# Varying a nanobody against the protease Prp

The target is the ribosomal processing cysteine protease Prp from Eubacteriales.

Target sequence: MIRVTVEKSNDTYVSFRSKGHAGYAPAGEDIVCAAVSALIITTVNSIETFTEDAMELKEDDGYLFFRFTGVVSAQTRLLMDSLVLGLSQIQESCDNKYLEVITKEV

Starting nanobody, numbered sequentially along the chain: QVQLQESGGGLVQAGGSLRLSCTTSGFTDSINTVSWFRQAPGEEREFVGAIRLVFGRTYYADSVKGRFTISRDNAKNTFYLQMNSLKTEDTAVYYCAAAEIITGRKGRPDFYSYWGQGTQVTVSS

Backbone model:
Amino acid sequence: MIRVTVEKSNDTYVSFRSKGHAGYAPAGEDIVCAAVSALIITTVNSIETFTEDAMELKEDDGYLFFRFTGVVSAQTRLLMDSLVLGLSQIQESCDNKYLEVITKEV
Amino acid sequence: QVQLQESGGGLVQAGGSLRLSCTTSGFTDSINTVSWFRQAPGEEREFVGAIRLVFGRTYYADSVKGRFTISRDNAKNTFYLQMNSLKTEDTAVYYCAAAEIITGRKGRPDFYSYWGQGTQVTVSS
Repeated sequence: MIRVTVEKSNDTYVSFRSKGHAGYAPAGEDIVCAAVSALIITTVNSIETFTEDAMELKEDDGYLFFRFTGVVSAQTRLLMDSLVLGLSQIQESCDNKYLEVITKEV
Repeated sequence: QVQLQESGGGLVQAGGSLRLSCTTSGFTDSINTVSWFRQAPGEEREFVGAIRLVFGRTYYADSVKGRFTISRDNAKNTFYLQMNSLKTEDTAVYYCAAAEIITGRKGRPDFYSYWGQGTQVTVSS
């Protein structure tokens, strides 16, 4: 199972964490892992390309974390909303078996 | 301690090629960006290009796009700047630098916490 934790403070995104493997199929054939990875990678790249916002990013096998280190722009908020929407749709389409998305206030 | 050291600078004729190396040590998992800057005498440091360590995305200043290429060799802890079709305007001291953040403002020197000592590139006509 992939577990995603999104942290917010007063409607402002603070951090994003993704941990684990979906377990839908073997590594290299897991379309759930591929879909989740594509959404996350595209969102990070979009923030970096279309905004001046700063973040720290860490990656390892089955782990991705990023945290905003400065002002979070309206553009970044929209991109993060889109990411959470897409991940929630994957979670629902797979009957909550392979992906869990949790948003919490910090 | 995070350290960077450039090498491979020298004299080259216009139209020629040169490859710079940035050998690194002490990188933590918090280093996200490695960049090349250059500085000609009497001028400010100018952004040349960058590589983001997570997923290897590269970026270039318009003045070098299509001529310069950044690459990485993880086994050797080394970043390369391949410079092709060199012009006299490319004459400068070249620096590599590292930052702990990802940002769209990667061309600003003040975002970089760690710097090499520089290597001279001279392009003769």

The structures and binding effects described here may be plausible, but all are computed rather than measured.

## N32W

The first mutant replaces the binder's Asn32, in CDR1, which rests against target Leu57 and hydrogen-bonds to its backbone. With N32W in place, the binder is predicted to fall far short of the baseline, here the starting design. No reliable bound arrangement emerges. Tryptophan is probably too bulky for a spot where a small amide reaches the target's main chain.

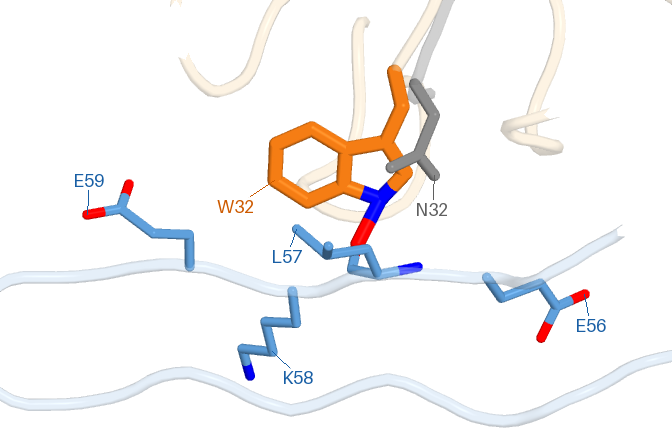
N32W, with the old side chain in gray, the new one in orange, and target Glu56, Leu57, Lys58 and Glu59 in blue. Dashes in these pictures mark polar contacts in a single prediction; a bond that most other predictions lack is treated as absent in the text.

## I102K

Ile102, in the binder's CDR3, lies against target Glu48, Met55 and Leu57 and shares a backbone hydrogen bond with Met55. The prediction flags I102K as probably much looser than the baseline. The complex cannot be modelled with confidence. Despite the nearby glutamate, this largely nonpolar site seems to need a compact hydrophobic side chain.

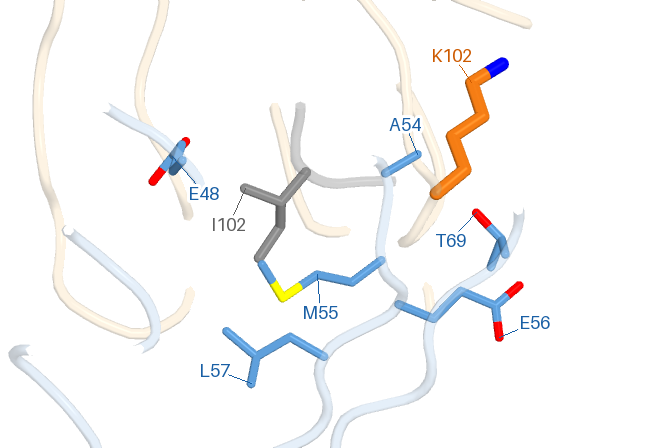
I102K laid onto the baseline's pose, near target Glu48, Met55 and Leu57.

## I101E

The binder's Ile101 only grazes target Ala54, Met55, Glu56 and Thr69. The computed binding call for I101E is a gain. Glutamate settles against Ala54, Met55 and Thr69 and hydrogen-bonds to Thr69, although binder Ile102 loses touch with target Leu57. The longer side chain probably helps by offering both a stem to pack and a polar tip to bond. I101E joins the baseline.

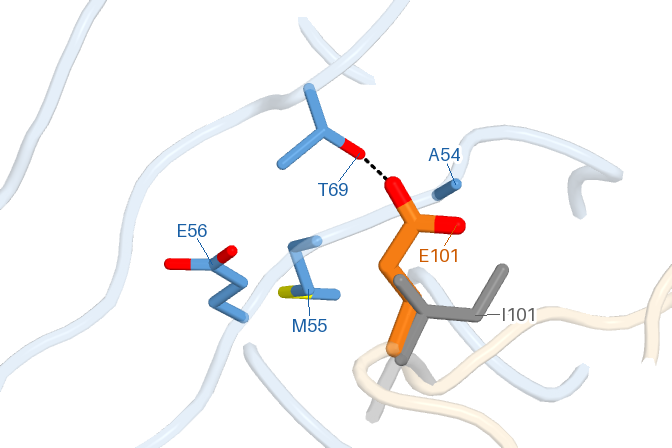
I101E beside target Ala54, Met55, Glu56 and Thr69.

## R52Q

Arg52, in the binder's CDR2, meets a target helix through a hydrogen bond to Asn45 and a salt bridge with Glu48. Predicted affinity after R52Q stands below that of the baseline. Glutamine hardly reaches either residue, and binder Phe55 trades target Glu59 for Val44 and Leu57. The likely cost is the loss of arginine's reach and charge.

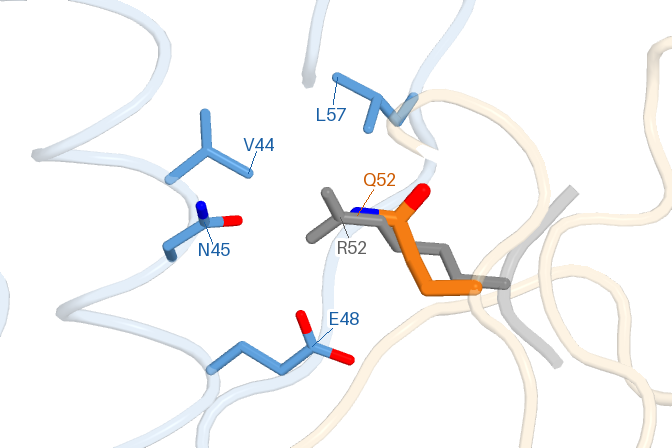
R52Q with target Val44, Asn45, Glu48 and Leu57.

## E100T

The binder's Glu100 sits close to another negative charge, target Glu56. With variant E100T on the binder, modelled affinity increases relative to the baseline. Threonine merely brushes Glu56 and adds no bond, so the benefit probably comes from relieving repulsion. The baseline now carries E100T/I101E.

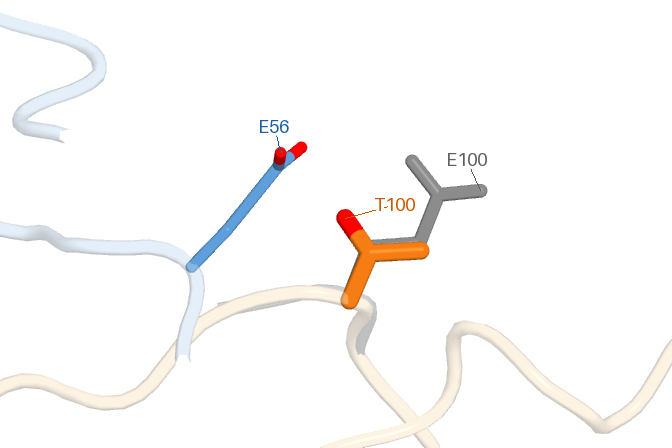
E100T next to target Glu56.

## R105D

Arg105, in the binder's CDR3, leans on Glu52 in a target loop. With R105D in place, the binder is expected to underperform the baseline by a wide margin. There is no dependable model of the complex, but putting a negative charge where a positive one faced glutamate plausibly turns attraction into repulsion.

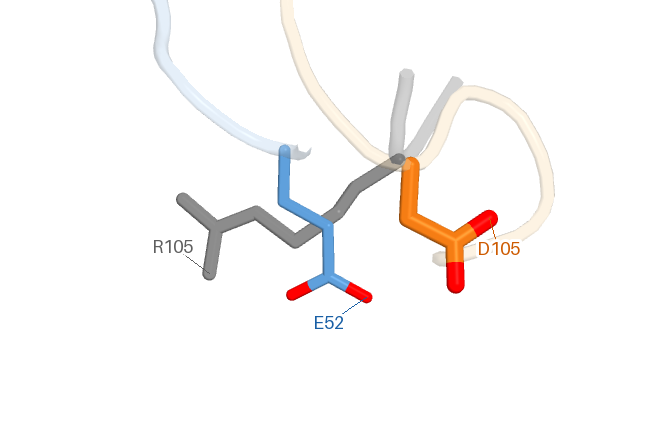
R105D laid onto the baseline's pose, beside target Glu52.

## I102Y

In the current baseline, binder Ile102 touches target Met55 and pairs with its backbone. I102Y is flagged in the prediction as probably far looser than the baseline. Tyrosine keeps those interactions, adds packing with target Glu48 and Leu57, and hydrogen-bonds to Glu48. However, binder Glu101 comes away from target Ala54 and Met55, and binder Phe55 from target Glu59. The large ring may unsettle its neighbors, though the contacts alone do not explain so large a drop.

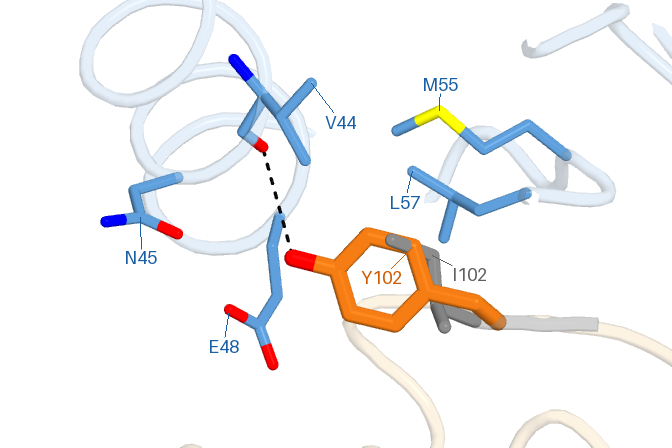
I102Y among target Val44, Asn45, Glu48, Met55 and Leu57.

## R57N

Arg57, in the binder's CDR2, forms a salt bridge with target Glu48 and a hydrogen bond to Thr49. The predicted binding call for R57N is essentially no change. Asparagine only skims target Asn45, while binder Gly104 gains a backbone hydrogen bond with Glu48. That bond may compensate, or arginine's interactions may add little here. The baseline keeps Arg57.

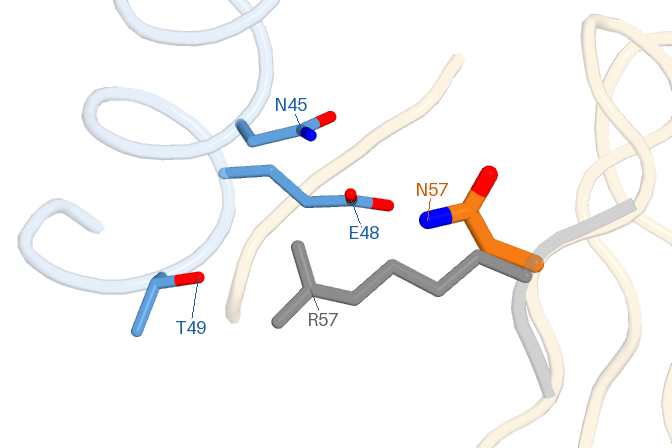
R57N facing target Asn45, Glu48 and Thr49.

## T103S

The binder's Thr103 hydrogen-bonds to the backbone of target Glu52 and sits against Ala54. Computed affinity after T103S stands above that of the baseline. Serine preserves both interactions. Nearby, binder Ile102 regains target Leu57, binder Gly104 forms a backbone hydrogen bond with target Glu48, and binder Arg57 moves its hydrogen bond from target Thr49 to Asn45. Shedding a methyl group while keeping the hydroxyl probably lets CDR3 seat more closely. The baseline becomes E100T/I101E/T103S.

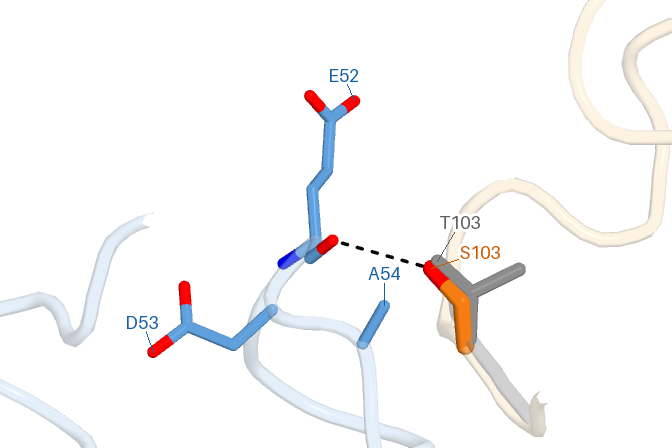
T103S beside target Glu52, Asp53 and Ala54.

## Y59G

Tyr59, in the binder's CDR2, lies against target Glu48 and hydrogen-bonds to it. Variant Y59G leaves predicted affinity roughly matched to the baseline. Glycine makes no lasting contact, but binder Lys106 gains a salt bridge with Glu48, and binder Arg57 switches its hydrogen bond from target Asn45 to Thr49. Other partners for Glu48 apparently cover for the missing ring. The baseline keeps Tyr59.

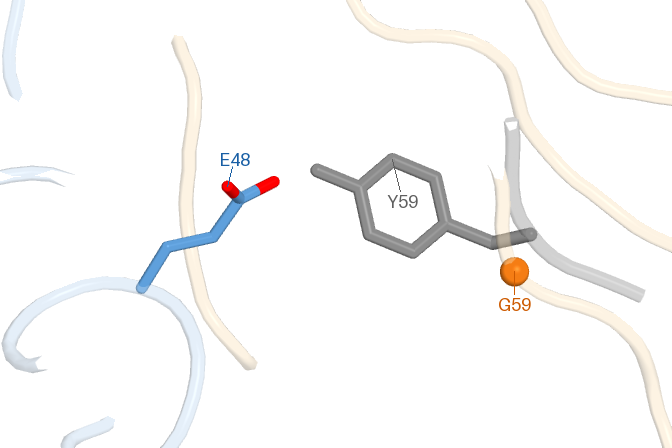
Y59G with target Glu48.

## R105H

This mutant puts histidine in place of binder Arg105, which rests on target Glu52. With R105H in place, the modelled binder appears to underperform the baseline. Histidine touches Glu52 and hydrogen-bonds to it, but binder Arg108 loses its salt bridge with that residue. Binder Ile102 also parts from target Leu57, and binder Gly104 loses its bond to target Glu48. A mostly neutral ring seems a poor substitute for arginine beside this acidic loop.

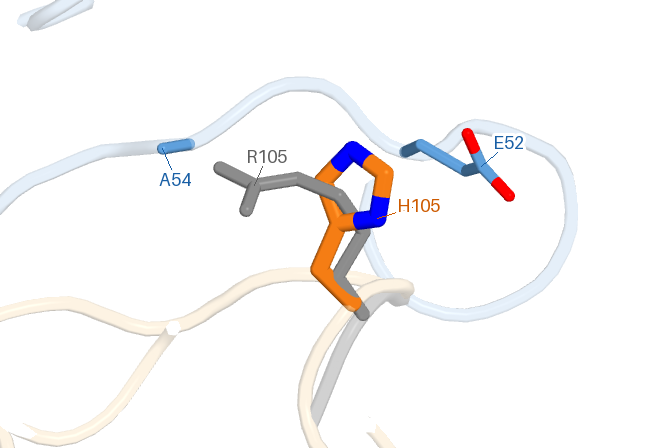
R105H near target Glu52 and Ala54.

## R105Y

Here tyrosine replaces the same binder arginine against target Glu52. The prediction flags R105Y as probably looser than the baseline. The ring still lies on Glu52, and binder Lys106 gains a salt bridge with target Glu48, yet the bridge from binder Arg108 to Glu52 again disappears. Packing alone seems insufficient, and a flexible, positive side chain may best preserve the local arrangement.

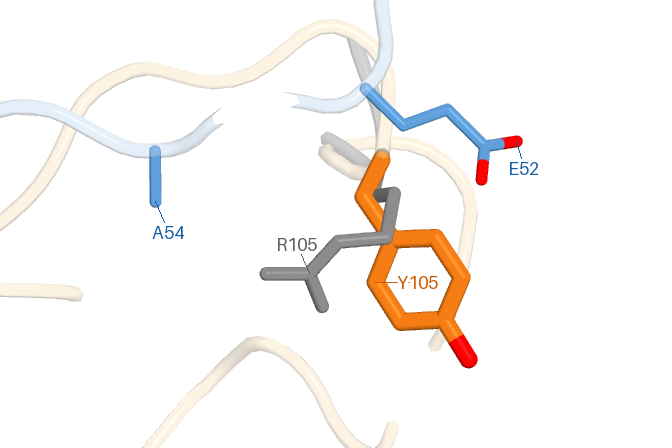
R105Y near target Glu52 and Ala54.

## I102K on the updated baseline

Lysine is now tried alongside E100T/I101E/T103S, where binder Ile102 contacts target Met55 and Leu57 and bonds to the Met55 backbone. The computed binding call for I102K is a large loss. Once more, no trustworthy complex results. The surrounding changes apparently do nothing to make this hydrophobic site accept a charge.

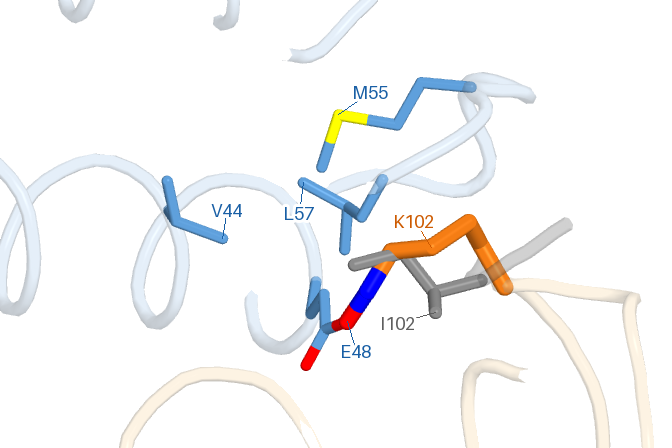
I102K with target Val44, Glu48, Met55 and Leu57.

## S103M

The binder's Ser103 nestles against target Ala54 and hydrogen-bonds to the Glu52 backbone. Predicted affinity after S103M stands far below that of the baseline. The binder cannot be placed on the target with confidence. Methionine lacks the hydroxyl and probably needs more room than the target loop allows.

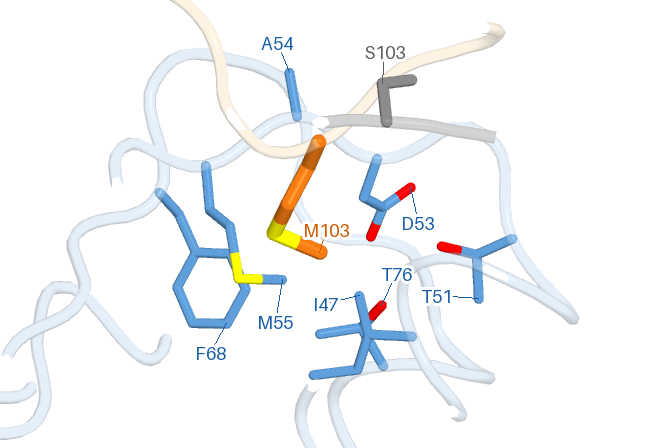
S103M laid onto the baseline's pose, near target Ile47, Thr51, Ala54, Met55 and Phe68.

## S103D

Aspartate offers a short, charged alternative to binder Ser103 beside target Glu52 and Ala54. With variant S103D on the binder, expected affinity decreases sharply relative to the baseline. The bound geometry is uncertain. A carboxylate cannot donate a hydrogen bond as a hydroxyl can, and it likely adds both crowding and repulsion near target Glu48, Glu52 and Asp53.

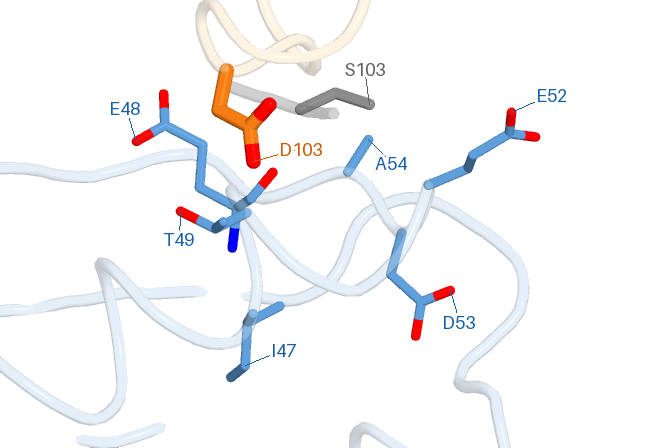
S103D laid onto the baseline's pose, near target Glu48, Glu52, Asp53 and Ala54.

## S103Y

This change puts an aromatic ring with a hydroxyl where binder Ser103 meets target Ala54 and the Glu52 backbone. With S103Y in place, the binder is predicted to trail far behind the baseline. No convincing binding mode is found. Tyrosine's hydroxyl sits much farther from the main chain than serine's, and the ring probably collides with the target.

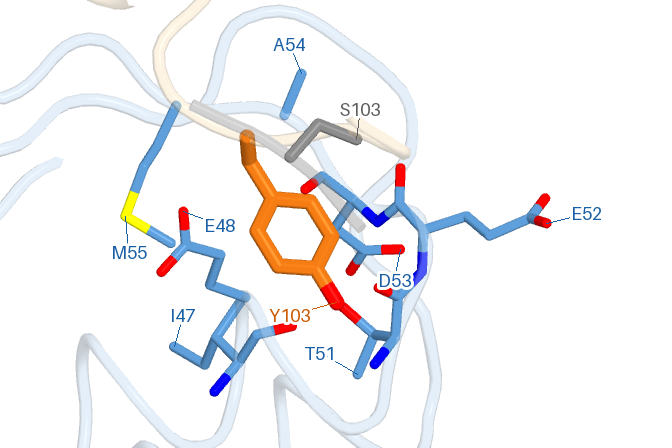
S103Y laid onto the baseline's pose, near target Ile47, Glu48, Glu52, Ala54 and Met55.

## R52Y

Tyrosine replaces binder Arg52, which hydrogen-bonds to target Asn45 and pairs with the charge of Glu48. R52Y is flagged in the prediction as probably looser than the baseline. Tyrosine touches and hydrogen-bonds to Glu48 but gives up the Asn45 bond and the salt bridge. Binder Lys106 picks up a bridge to Glu48, and binder Phe55 shifts from target Glu59 to Val44 and Leu57. These contacts apparently cannot replace arginine's hold on the helix.

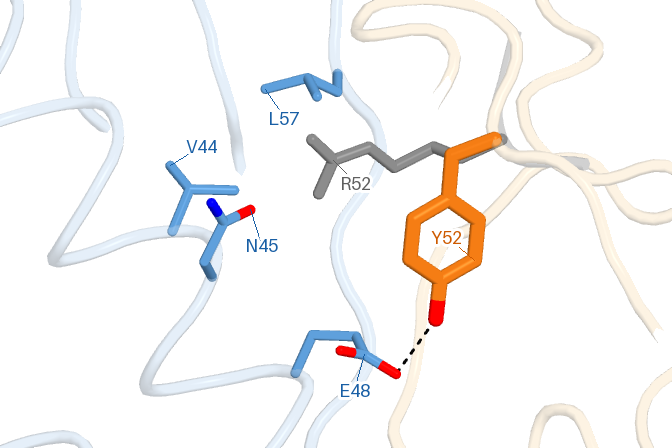
R52Y with target Val44, Asn45, Glu48 and Leu57.

## R52V

Valine is a small, nonpolar replacement for binder Arg52, the partner of target Asn45 and Glu48. The modelled binding call for R52V is a loss. Valine scarcely reaches Glu48, binder Arg57 loses its own salt bridge to that residue, and binder Phe55 again leaves target Glu59. As with glutamine and tyrosine, the result suggests that Arg52 both grips the helix and helps position CDR2.

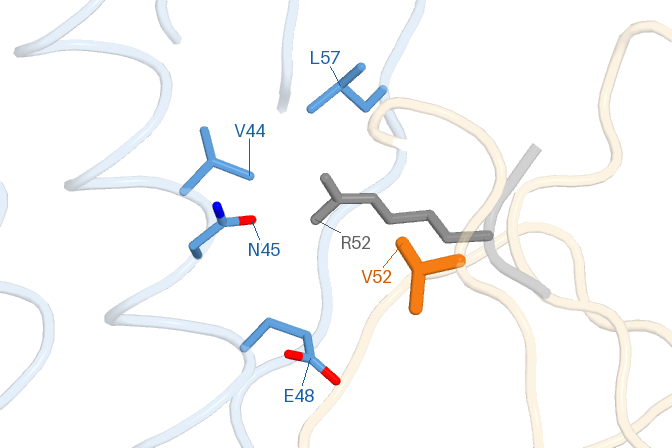
R52V with target Val44, Asn45, Glu48 and Leu57.

## S103L

Leucine brings a branched hydrocarbon to the spot where binder Ser103 touches target Ala54 and bonds to the Glu52 backbone. Computed affinity after S103L stands far below that of the baseline. The model yields no credible complex. Added bulk and the missing hydroxyl are the likely causes.

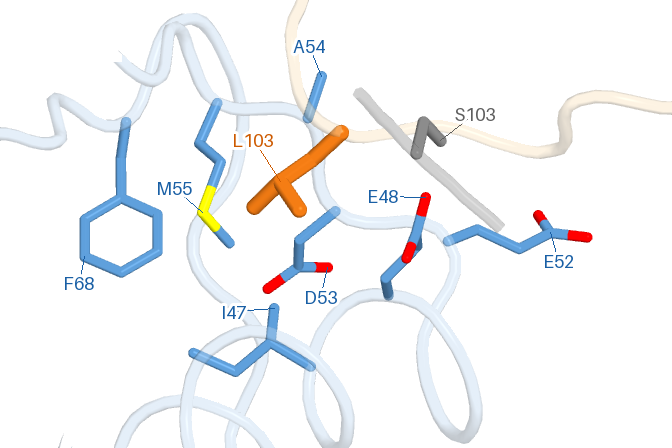
S103L laid onto the baseline's pose, near target Ile47, Glu52, Ala54, Met55 and Phe68.

## E100T/I101E/T103S

The best design overall carries E100T/I101E/T103S, all in CDR3. It is predicted to bind far better than the starting nanobody, and its interface is modelled with confidence.

Final sequence: QVQLQESGGGLVQAGGSLRLSCTTSGFTDSINTVSWFRQAPGEEREFVGAIRLVFGRTYYADSVKGRFTISRDNAKNTFYLQMNSLKTEDTAVYYCAAATEISGRKGRPDFYSYWGQGTQVTVSS

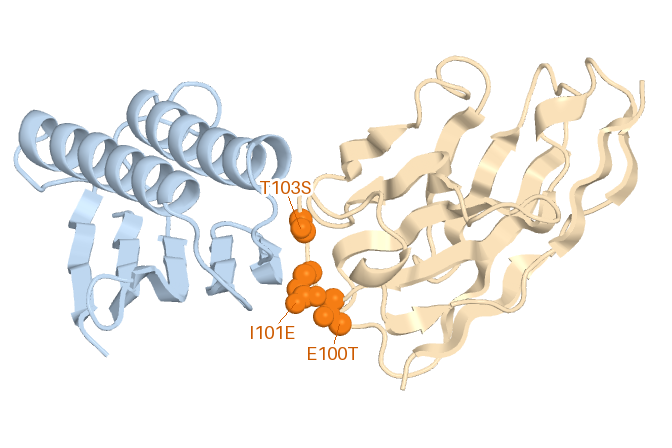
The whole final complex, with the target in pale blue, the binder in pale orange and the side chains changed by E100T/I101E/T103S as orange spheres.

## What Prp wants from a binder

The predictions favor a CDR3 that fits closely along the target from Glu52 to Leu57. Binder position 103 does best with a very small hydroxyl side chain: serine improves on threonine, while methionine, aspartate, tyrosine and leucine fare far worse. Position 102 prefers compact, hydrophobic isoleucine to lysine or tyrosine, even though tyrosine adds contacts. In CDR1, position 32 favors the small, backbone-binding asparagine over tryptophan.

The preferred charge depends on the location. Arginine is favored at binder position 52, facing target Asn45 and Glu48, and at 105, beside target Glu52. Acids are best avoided at binder positions 100, 103 and 105, which lie near target carboxylates, yet glutamate is favored at 101, where it reaches target Thr69.

Binder Arg57 and Tyr59 each tolerate the replacement tried, so a modelled bond need not be an essential one. Binder Val54 and Phe55 supply nonpolar packing, and Gly104 and Arg108 add polar interactions, but their importance is untested. Overall, the predictions favor keeping Arg52 and Arg105, relieving like-charge neighbors and avoiding extra bulk where the two backbones meet.